Client: The target is the pentatricopeptide-repeat region of a PRORP domain-containing protein from Malus baccata, and the site is a mostly helical surface. The binder is a nanobody, numbered sequentially along its chain.

Target sequence: MLRKDFRPECSTTDVLIQGLCDASRALEALNIMRGATIDFGFRSTEKSYENLIRGLCEDEKLEEVLKLQAKMVGKRFKPNSEVYNAFISGYMKQGNKEVAERLKIEMLDA

Starting nanobody: QVQLVETGGGLVQPGGSLRLSCTASGFPISLYDMTWYRQAPGKQRELVAVIKMLSGETNYTDSVRGRFTISRDNTKNMVYLQMNSLKPEDTAVYYCNVYGRNSWGQGTQVTVSS

Modelled complex:
Amino acid sequence: MLRKDFRPECSTTDVLIQGLCDASRALEALNIMRGATIDFGFRSTEKSYENLIRGLCEDEKLEEVLKLQAKMVGKRFKPNSEVYNAFISGYMKQGNKEVAERLKIEMLDA
Amino acid sequence: QVQLVETGGGLVQPGGSLRLSCTASGFPISLYDMTWYRQAPGKQRELVAVIKMLSGETNYTDSVRGRFTISRDNTKNMVYLQMNSLKPEDTAVYYCNVYGRNSWGQGTQVTVSS
């Protein structure tokens, strides 16, 4: 069987990212997205960023997700209510009520 | 130990530009709204610019809107202030800080004079 030369399509990568996030493997999904960007020039969609953010917050990888959100803002993917709620829930799970409250206020001002 | 160090100030002609940098240590800026303040001789310290924690939304005092730009780099733990079209009234010591915090670094002097 000959090796195929191809690049991942955005929709294919989005499905993989969602599947890994749904399986509580969001950090693996993040690494796959970074690798696809480097190796194939893949450009992540807003949906892929949102799925990763939700997954990373659910997996309590809050330092990694803050780095991703800063990158998302740099690409003009503004956080929506789902992104804010993911961060709020993540910080509440870790007992950081002060950060969660600041994020609730930020969301209302948006 | 929380520390914020401002650099990049200097003497510049009216209409000129400067870029201020703020290096934070002892805490991650990613968890906070970050600010620039300034204090002119004989005046109270005033808020100049704010950048929000998550959205990155920015706000400015009216006298600098359209001329100054606050930005942040959470991975380097740094905050910046790009100052364009500088005027003599922008002459002040500039300080960066966490929003709501009442402890200040040495600041960086900006002097706009012909």

How are swaps in the nanobody judged?

Consultant: Every structure and every effect on binding is a computed prediction, not a measurement. Each trial is compared with the parent sequence, the best design so far.

Client: What does Ser55→Tyr in CDR2 do?

Consultant: It is predicted to be deleterious. Neither version can be placed reliably on the target, so contacts offer no explanation.

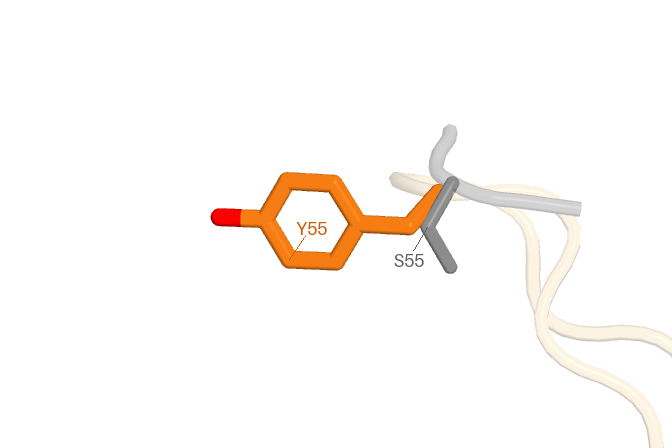
Ser55→Tyr, with the old binder overlaid on the new pose: old side chains are gray, new ones orange and target residues blue, though none is near enough here. These views use one predicted model apiece and draw its polar contacts as dashes; some don't hold up in repeat predictions, and the text doesn't count them.

Client: And Glu57→Asp in CDR2 with Tyr99→Lys in CDR3?

Consultant: The pair is expected to help, and both enter the parent sequence. A credible pose emerges, with Asp57 forming a salt bridge to target Lys78. The binder's Lys99 finds no lasting partner, but either swap could be responsible.

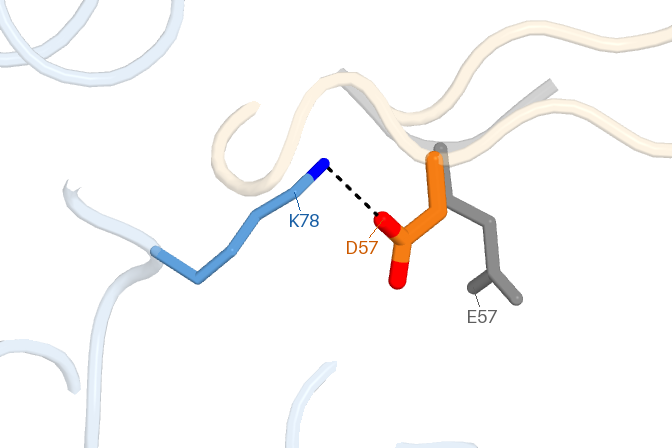
Glu57→Asp beside target Lys78.

Client: What about Lys52→Asp with Asp57→Gln, both in CDR2?

Consultant: They are expected to hurt. Lys52 lay against target Glu106 and Asp57 paired with target Lys78; now the placement is uncertain. Adding an acid near a glutamate while neutralizing the lysine's partner may spoil the charge match.

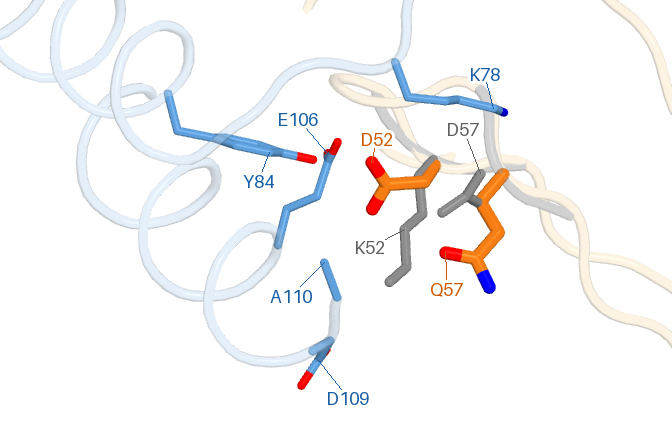
Lys52→Asp and Asp57→Gln overlaid on the parent pose, near target Lys78, Glu106 and Asp109.

Client: Leu54→Asp with Asp57→Glu, in the same loop?

Consultant: The prediction is strongly deleterious, with no dependable pose. Leu54 nestled among target Gln69, Pro79, Tyr84, Phe87 and Leu103, a largely hydrophobic pocket where burying a charge is probably costly.

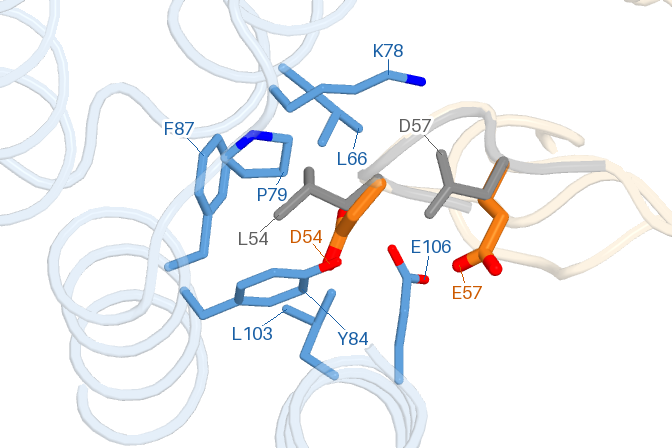
Leu54→Asp and Asp57→Glu overlaid on the parent pose, near target Lys78, Tyr84 and Phe87.

Client: How does Gly56→Phe in CDR2 fare?

Consultant: It is predicted to be strongly beneficial and joins the parent sequence. Glycine only grazed target Val73 and Lys78, whereas the ring rests on Val73, plausibly covering exposed hydrophobic surface.

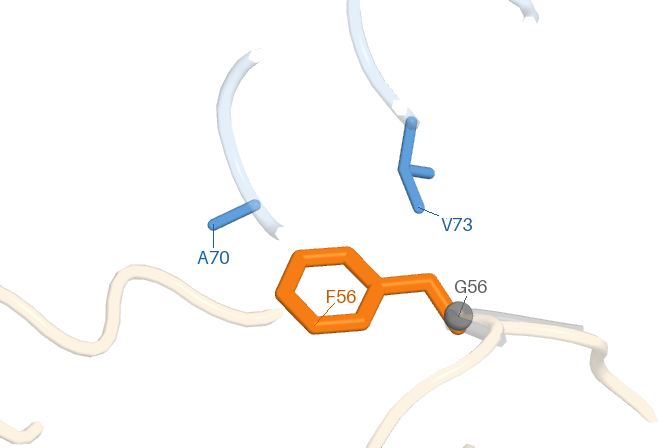
Gly56→Phe beside target Ala70 and Val73.

Client: Leu31→Lys in CDR1, together with Phe56→His?

Consultant: This trial is expected to hurt. Lys31 keeps leucine's contact with target Val99 and its backbone hydrogen bond to target Arg102, but loses target Tyr91. His56 still meets target Val73. Both replacements are more polar, which may suit these patches less.

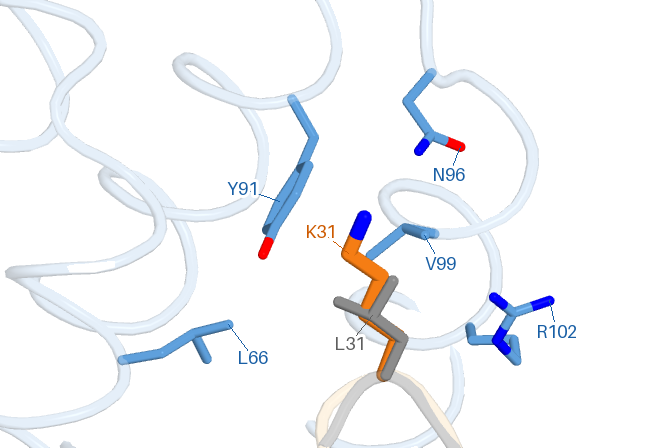
Leu31→Lys near target Tyr91, Val99 and Arg102.

Client: What of Ser30→Ala in CDR1 with Ser55→Asn?

Consultant: They are predicted to be beneficial, and both carry forward. Residue 30 only skims target Leu66 either way. Asn55 retains backbone hydrogen bonds to target Lys78 and Glu106, adds packing against Glu106, and moves its side-chain hydrogen bond from there to target Tyr84. The longer amide may fit better, though its contribution is not isolated.

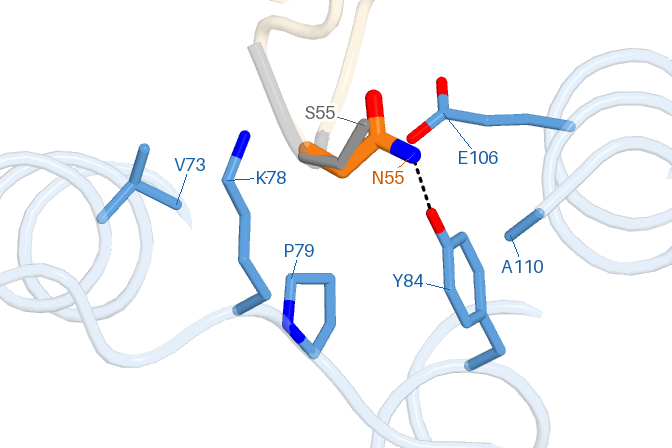
Ser55→Asn among target Lys78, Pro79, Tyr84 and Glu106.

Client: Leu54→Val with Asp57→Glu?

Consultant: These are expected to hurt badly. The binder no longer settles convincingly on the target. Valine may be too short for leucine's pocket, and glutamate could alter the pairing with target Lys78.

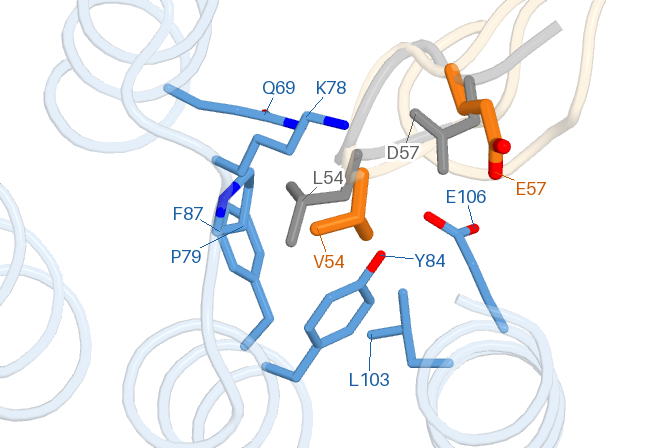
Leu54→Val and Asp57→Glu with target Lys78, Phe87 and Leu103.

Client: Suppose Asp57→Glu comes with Lys52→Tyr instead?

Consultant: That is predicted to be strongly deleterious too. Glu57 preserves the salt bridge to target Lys78. Tyr52 still leans on target Glu106 but lacks lysine's salt bridge to target Asp109, suggesting that the positive charge matters.

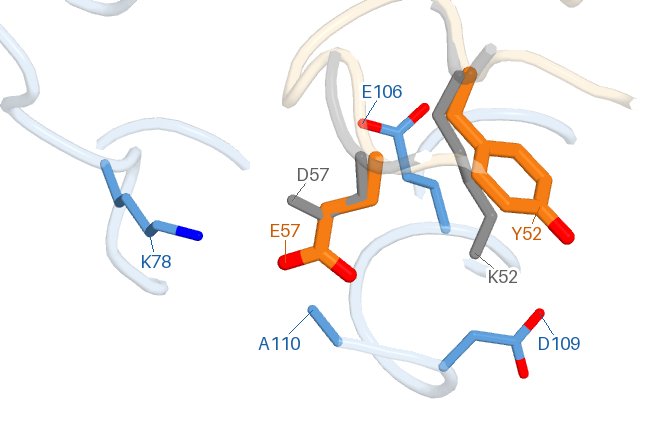
Lys52→Tyr and Asp57→Glu near target Lys78, Glu106 and Asp109.

Client: How about Leu31→His with Asn55→Ser?

Consultant: The predicted effect is neutral, so the parent sequence stays. His31 keeps leucine's contacts and adds a hydrogen bond to target Tyr91. Ser55 gives up the bonds to target Tyr84 and Lys78, and the binder's Met53 leaves target Val99. Gains and losses may cancel.

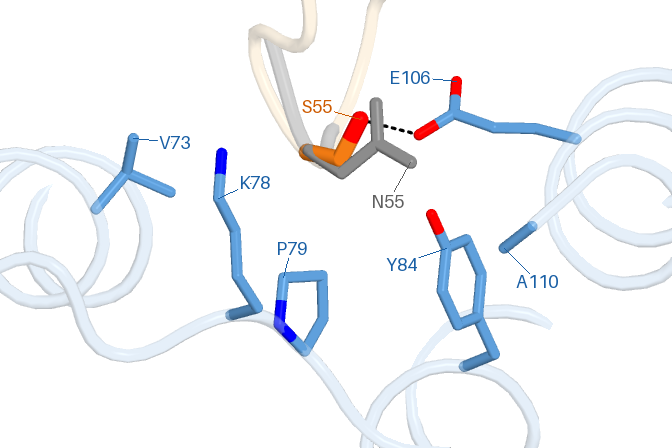
Asn55→Ser near target Lys78, Tyr84 and Glu106.

Client: What happens with Leu54→Ile alone?

Consultant: It is expected to hurt greatly. Isoleucine stays in the pocket and gains a backbone hydrogen bond to target Gln69, but misses target Phe87. The binder's Met53 and Phe56 also lose target Val99 and Ala70, respectively. The two side chains are isomers, so shape is the likely cause: branching nearer the backbone may shift the loop.

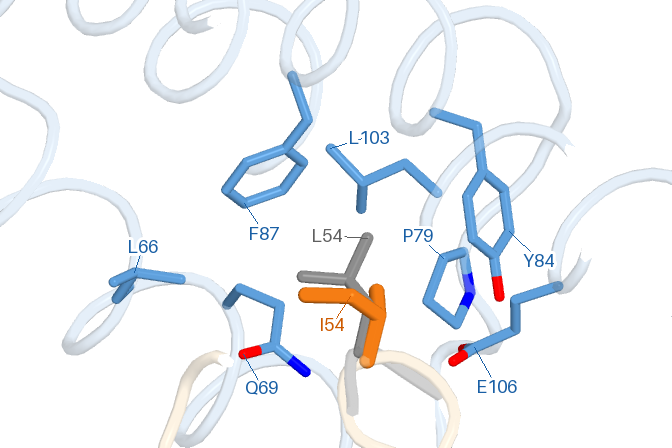
Leu54→Ile among target Gln69, Tyr84, Phe87 and Leu103.

Client: And Asn55→Ser with Lys99→Tyr?

Consultant: Restoring these starting residues is predicted to be deleterious. Ser55 trades the hydrogen bond to target Tyr84 for one to target Glu106. Since serine appeared in a neutral pair earlier, binder position 99 may matter, but neither residue there makes a stable contact that would explain why.

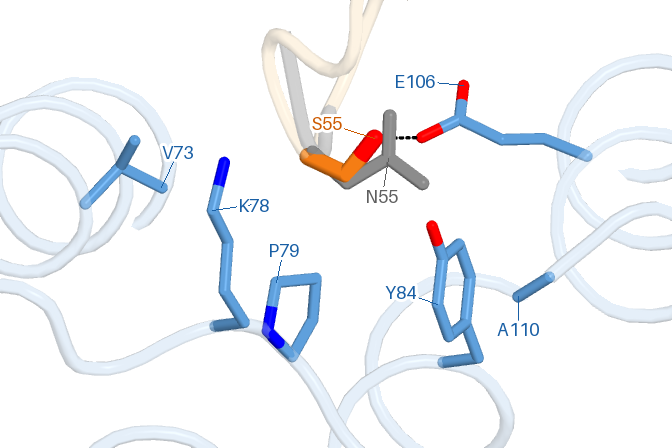
Asn55→Ser beside target Pro79, Tyr84 and Glu106.

Client: Leu54→Ile combined with Asn55→Asp?

Consultant: A strongly deleterious effect is predicted, and the pose becomes unreliable. Isoleucine was already costly alone, while Asp55 would replace a neutral hydrogen-bonding amide with a charge that target Glu106 might repel.

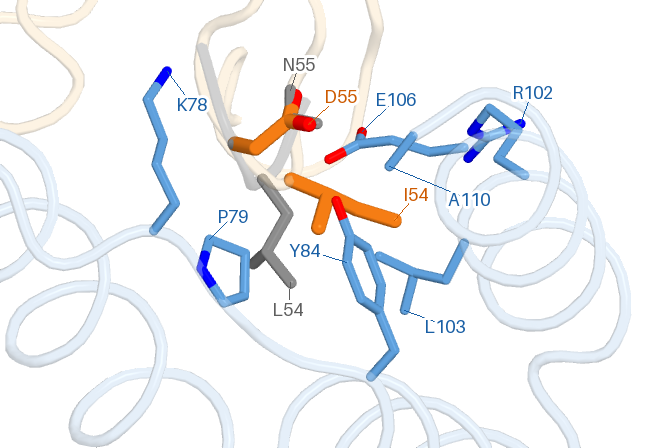
Leu54→Ile and Asn55→Asp overlaid on the parent pose, near target Tyr84, Leu103 and Glu106.

Client: What follows from Leu54→Gly with Asp57→Tyr?

Consultant: They are expected to hurt severely, leaving no trustworthy placement. Glycine would leave the pocket empty, and tyrosine cannot form the salt bridge to target Lys78; either loss could contribute.

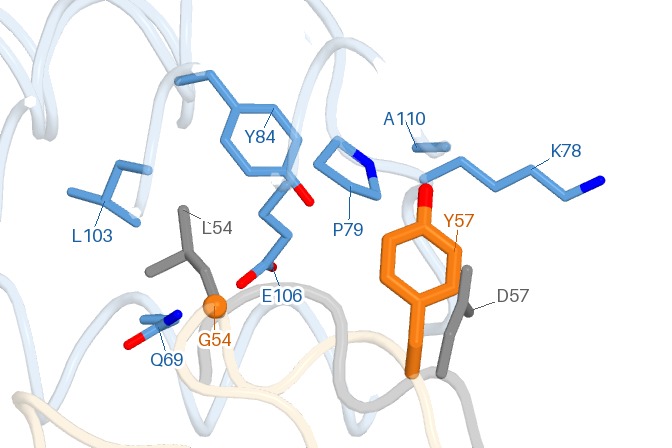
Leu54→Gly and Asp57→Tyr with target Lys78, Tyr84 and Leu103.

Client: And Leu54→Phe by itself?

Consultant: It is predicted to be deleterious, though less so than isoleucine. The ring keeps leucine's pocket partners and reaches target Val83. However, the binder's Lys52, Met53 and Phe56 lose their packing against target Glu106, Val99 and Ala70, respectively. The extra bulk seems to displace its neighbors.

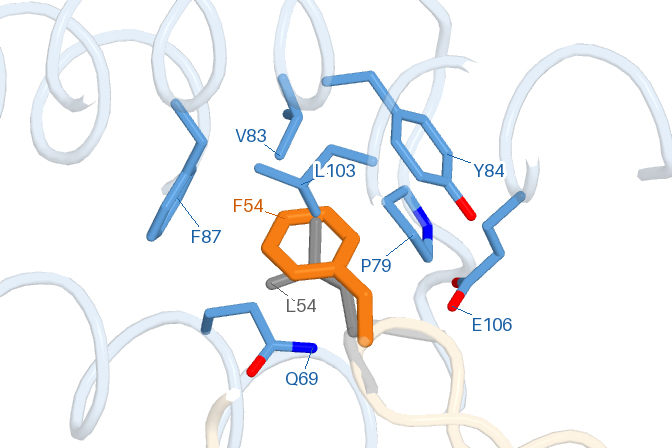
Leu54→Phe among target Val83, Tyr84, Phe87 and Leu103.

Client: Lys52→Gly with Asn55→Tyr?

Consultant: This pair is expected to hurt substantially, and no clear pose remains. Glycine cannot pair with target Asp109, and tyrosine may be too large where asparagine bonded to target Tyr84.

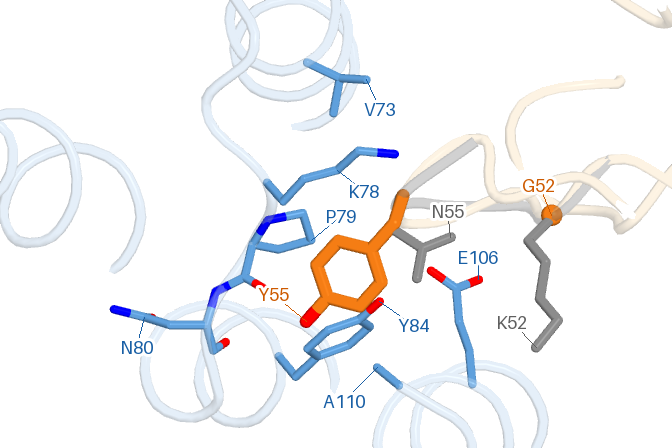
Lys52→Gly and Asn55→Tyr overlaid on the parent pose, near target Pro79, Tyr84 and Glu106.

Client: What do Leu54→Tyr and Asn55→Arg do?

Consultant: Together they are predicted to be highly deleterious, with the binder's position left in doubt. Tyrosine might force a hydroxyl into leucine's hydrophobic pocket, while the long arginine could disrupt the hydrogen bonds asparagine made.

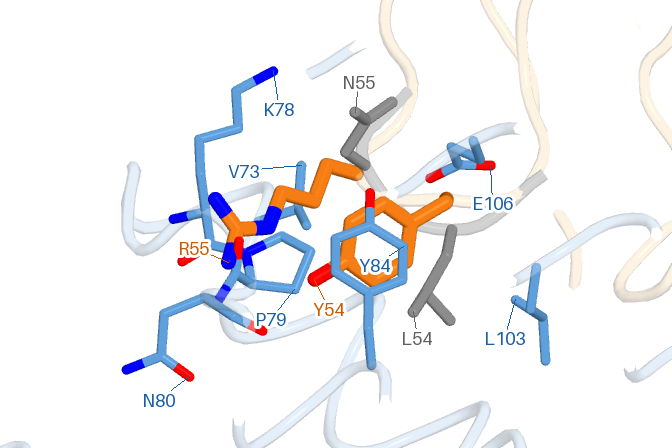
Leu54→Tyr and Asn55→Arg overlaid on the parent pose, near target Tyr84, Leu103 and Glu106.

Client: Asp33→Tyr in CDR1 with Phe56→Asp?

Consultant: The combination is expected to hurt considerably. Tyr33 rests against target Glu106, removing a close pairing of like charges, and the binder's Ala30 and Leu31 gain packing with target Leu66. But Asp56 keeps only target Val73, losing target Ala70, and the binder's Met53 and Leu54 lose target Val99 and Gln69, respectively. Putting a charge on the ring's hydrophobic patch may outweigh any gain.

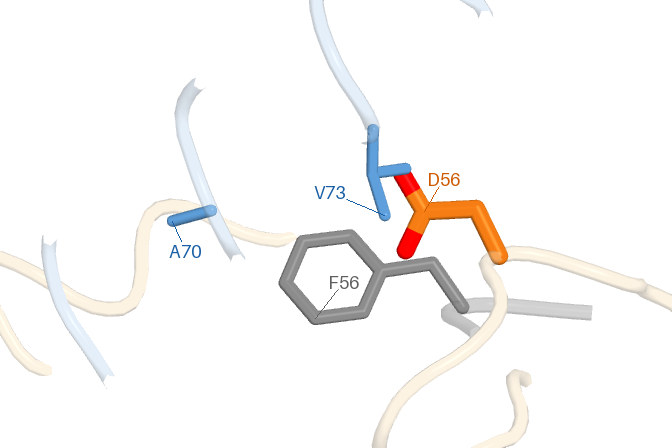
Phe56→Asp beside target Ala70 and Val73.

Client: Which design is best overall?

Consultant: The one carrying Ser30→Ala, Ser55→Asn, Gly56→Phe, Glu57→Asp and Tyr99→Lys. It is predicted to bind far better than the start, with moderate confidence in its interface.

Final sequence: QVQLVETGGGLVQPGGSLRLSCTASGFPIALYDMTWYRQAPGKQRELVAVIKMLNFDTNYTDSVRGRFTISRDNTKNMVYLQMNSLKPEDTAVYYCNVKGRNSWGQGTQVTVSS

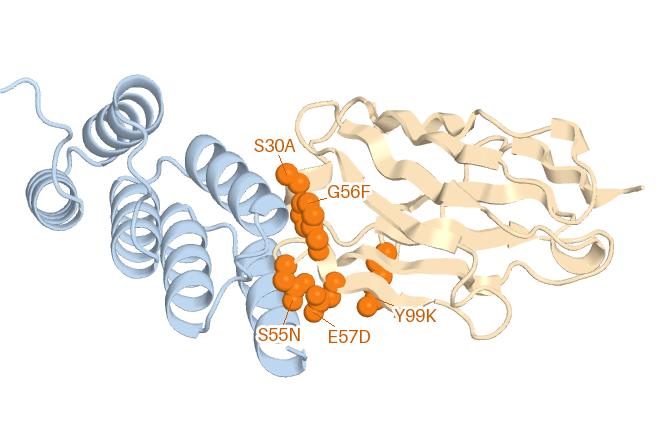
The final complex, with the target pale blue, the binder pale orange and side chains that differ from the start as orange spheres.

Client: So what does this target want from a binder?

Consultant: The predictions favor an interface carried by CDR2. Single swaps give the clearest evidence: leucine at 54, in the pocket around target Tyr84, Phe87 and Leu103, and phenylalanine at 56, over target Ala70 and Val73. Paired swaps more tentatively support a positive Lys52 near target Glu106 and Asp109, a compact, neutral hydrogen bonder such as Asn55, and an acidic Asp57 facing target Lys78. The binder's Met53 and Leu31 add hydrophobic contact around target Val99, and its Tyr32 lies against target Arg102.

The predictions disfavor reshaping Leu54, even conservatively. Less certainly, they argue against polar residues at 56, bulky ones at 55, and giving up either salt bridge.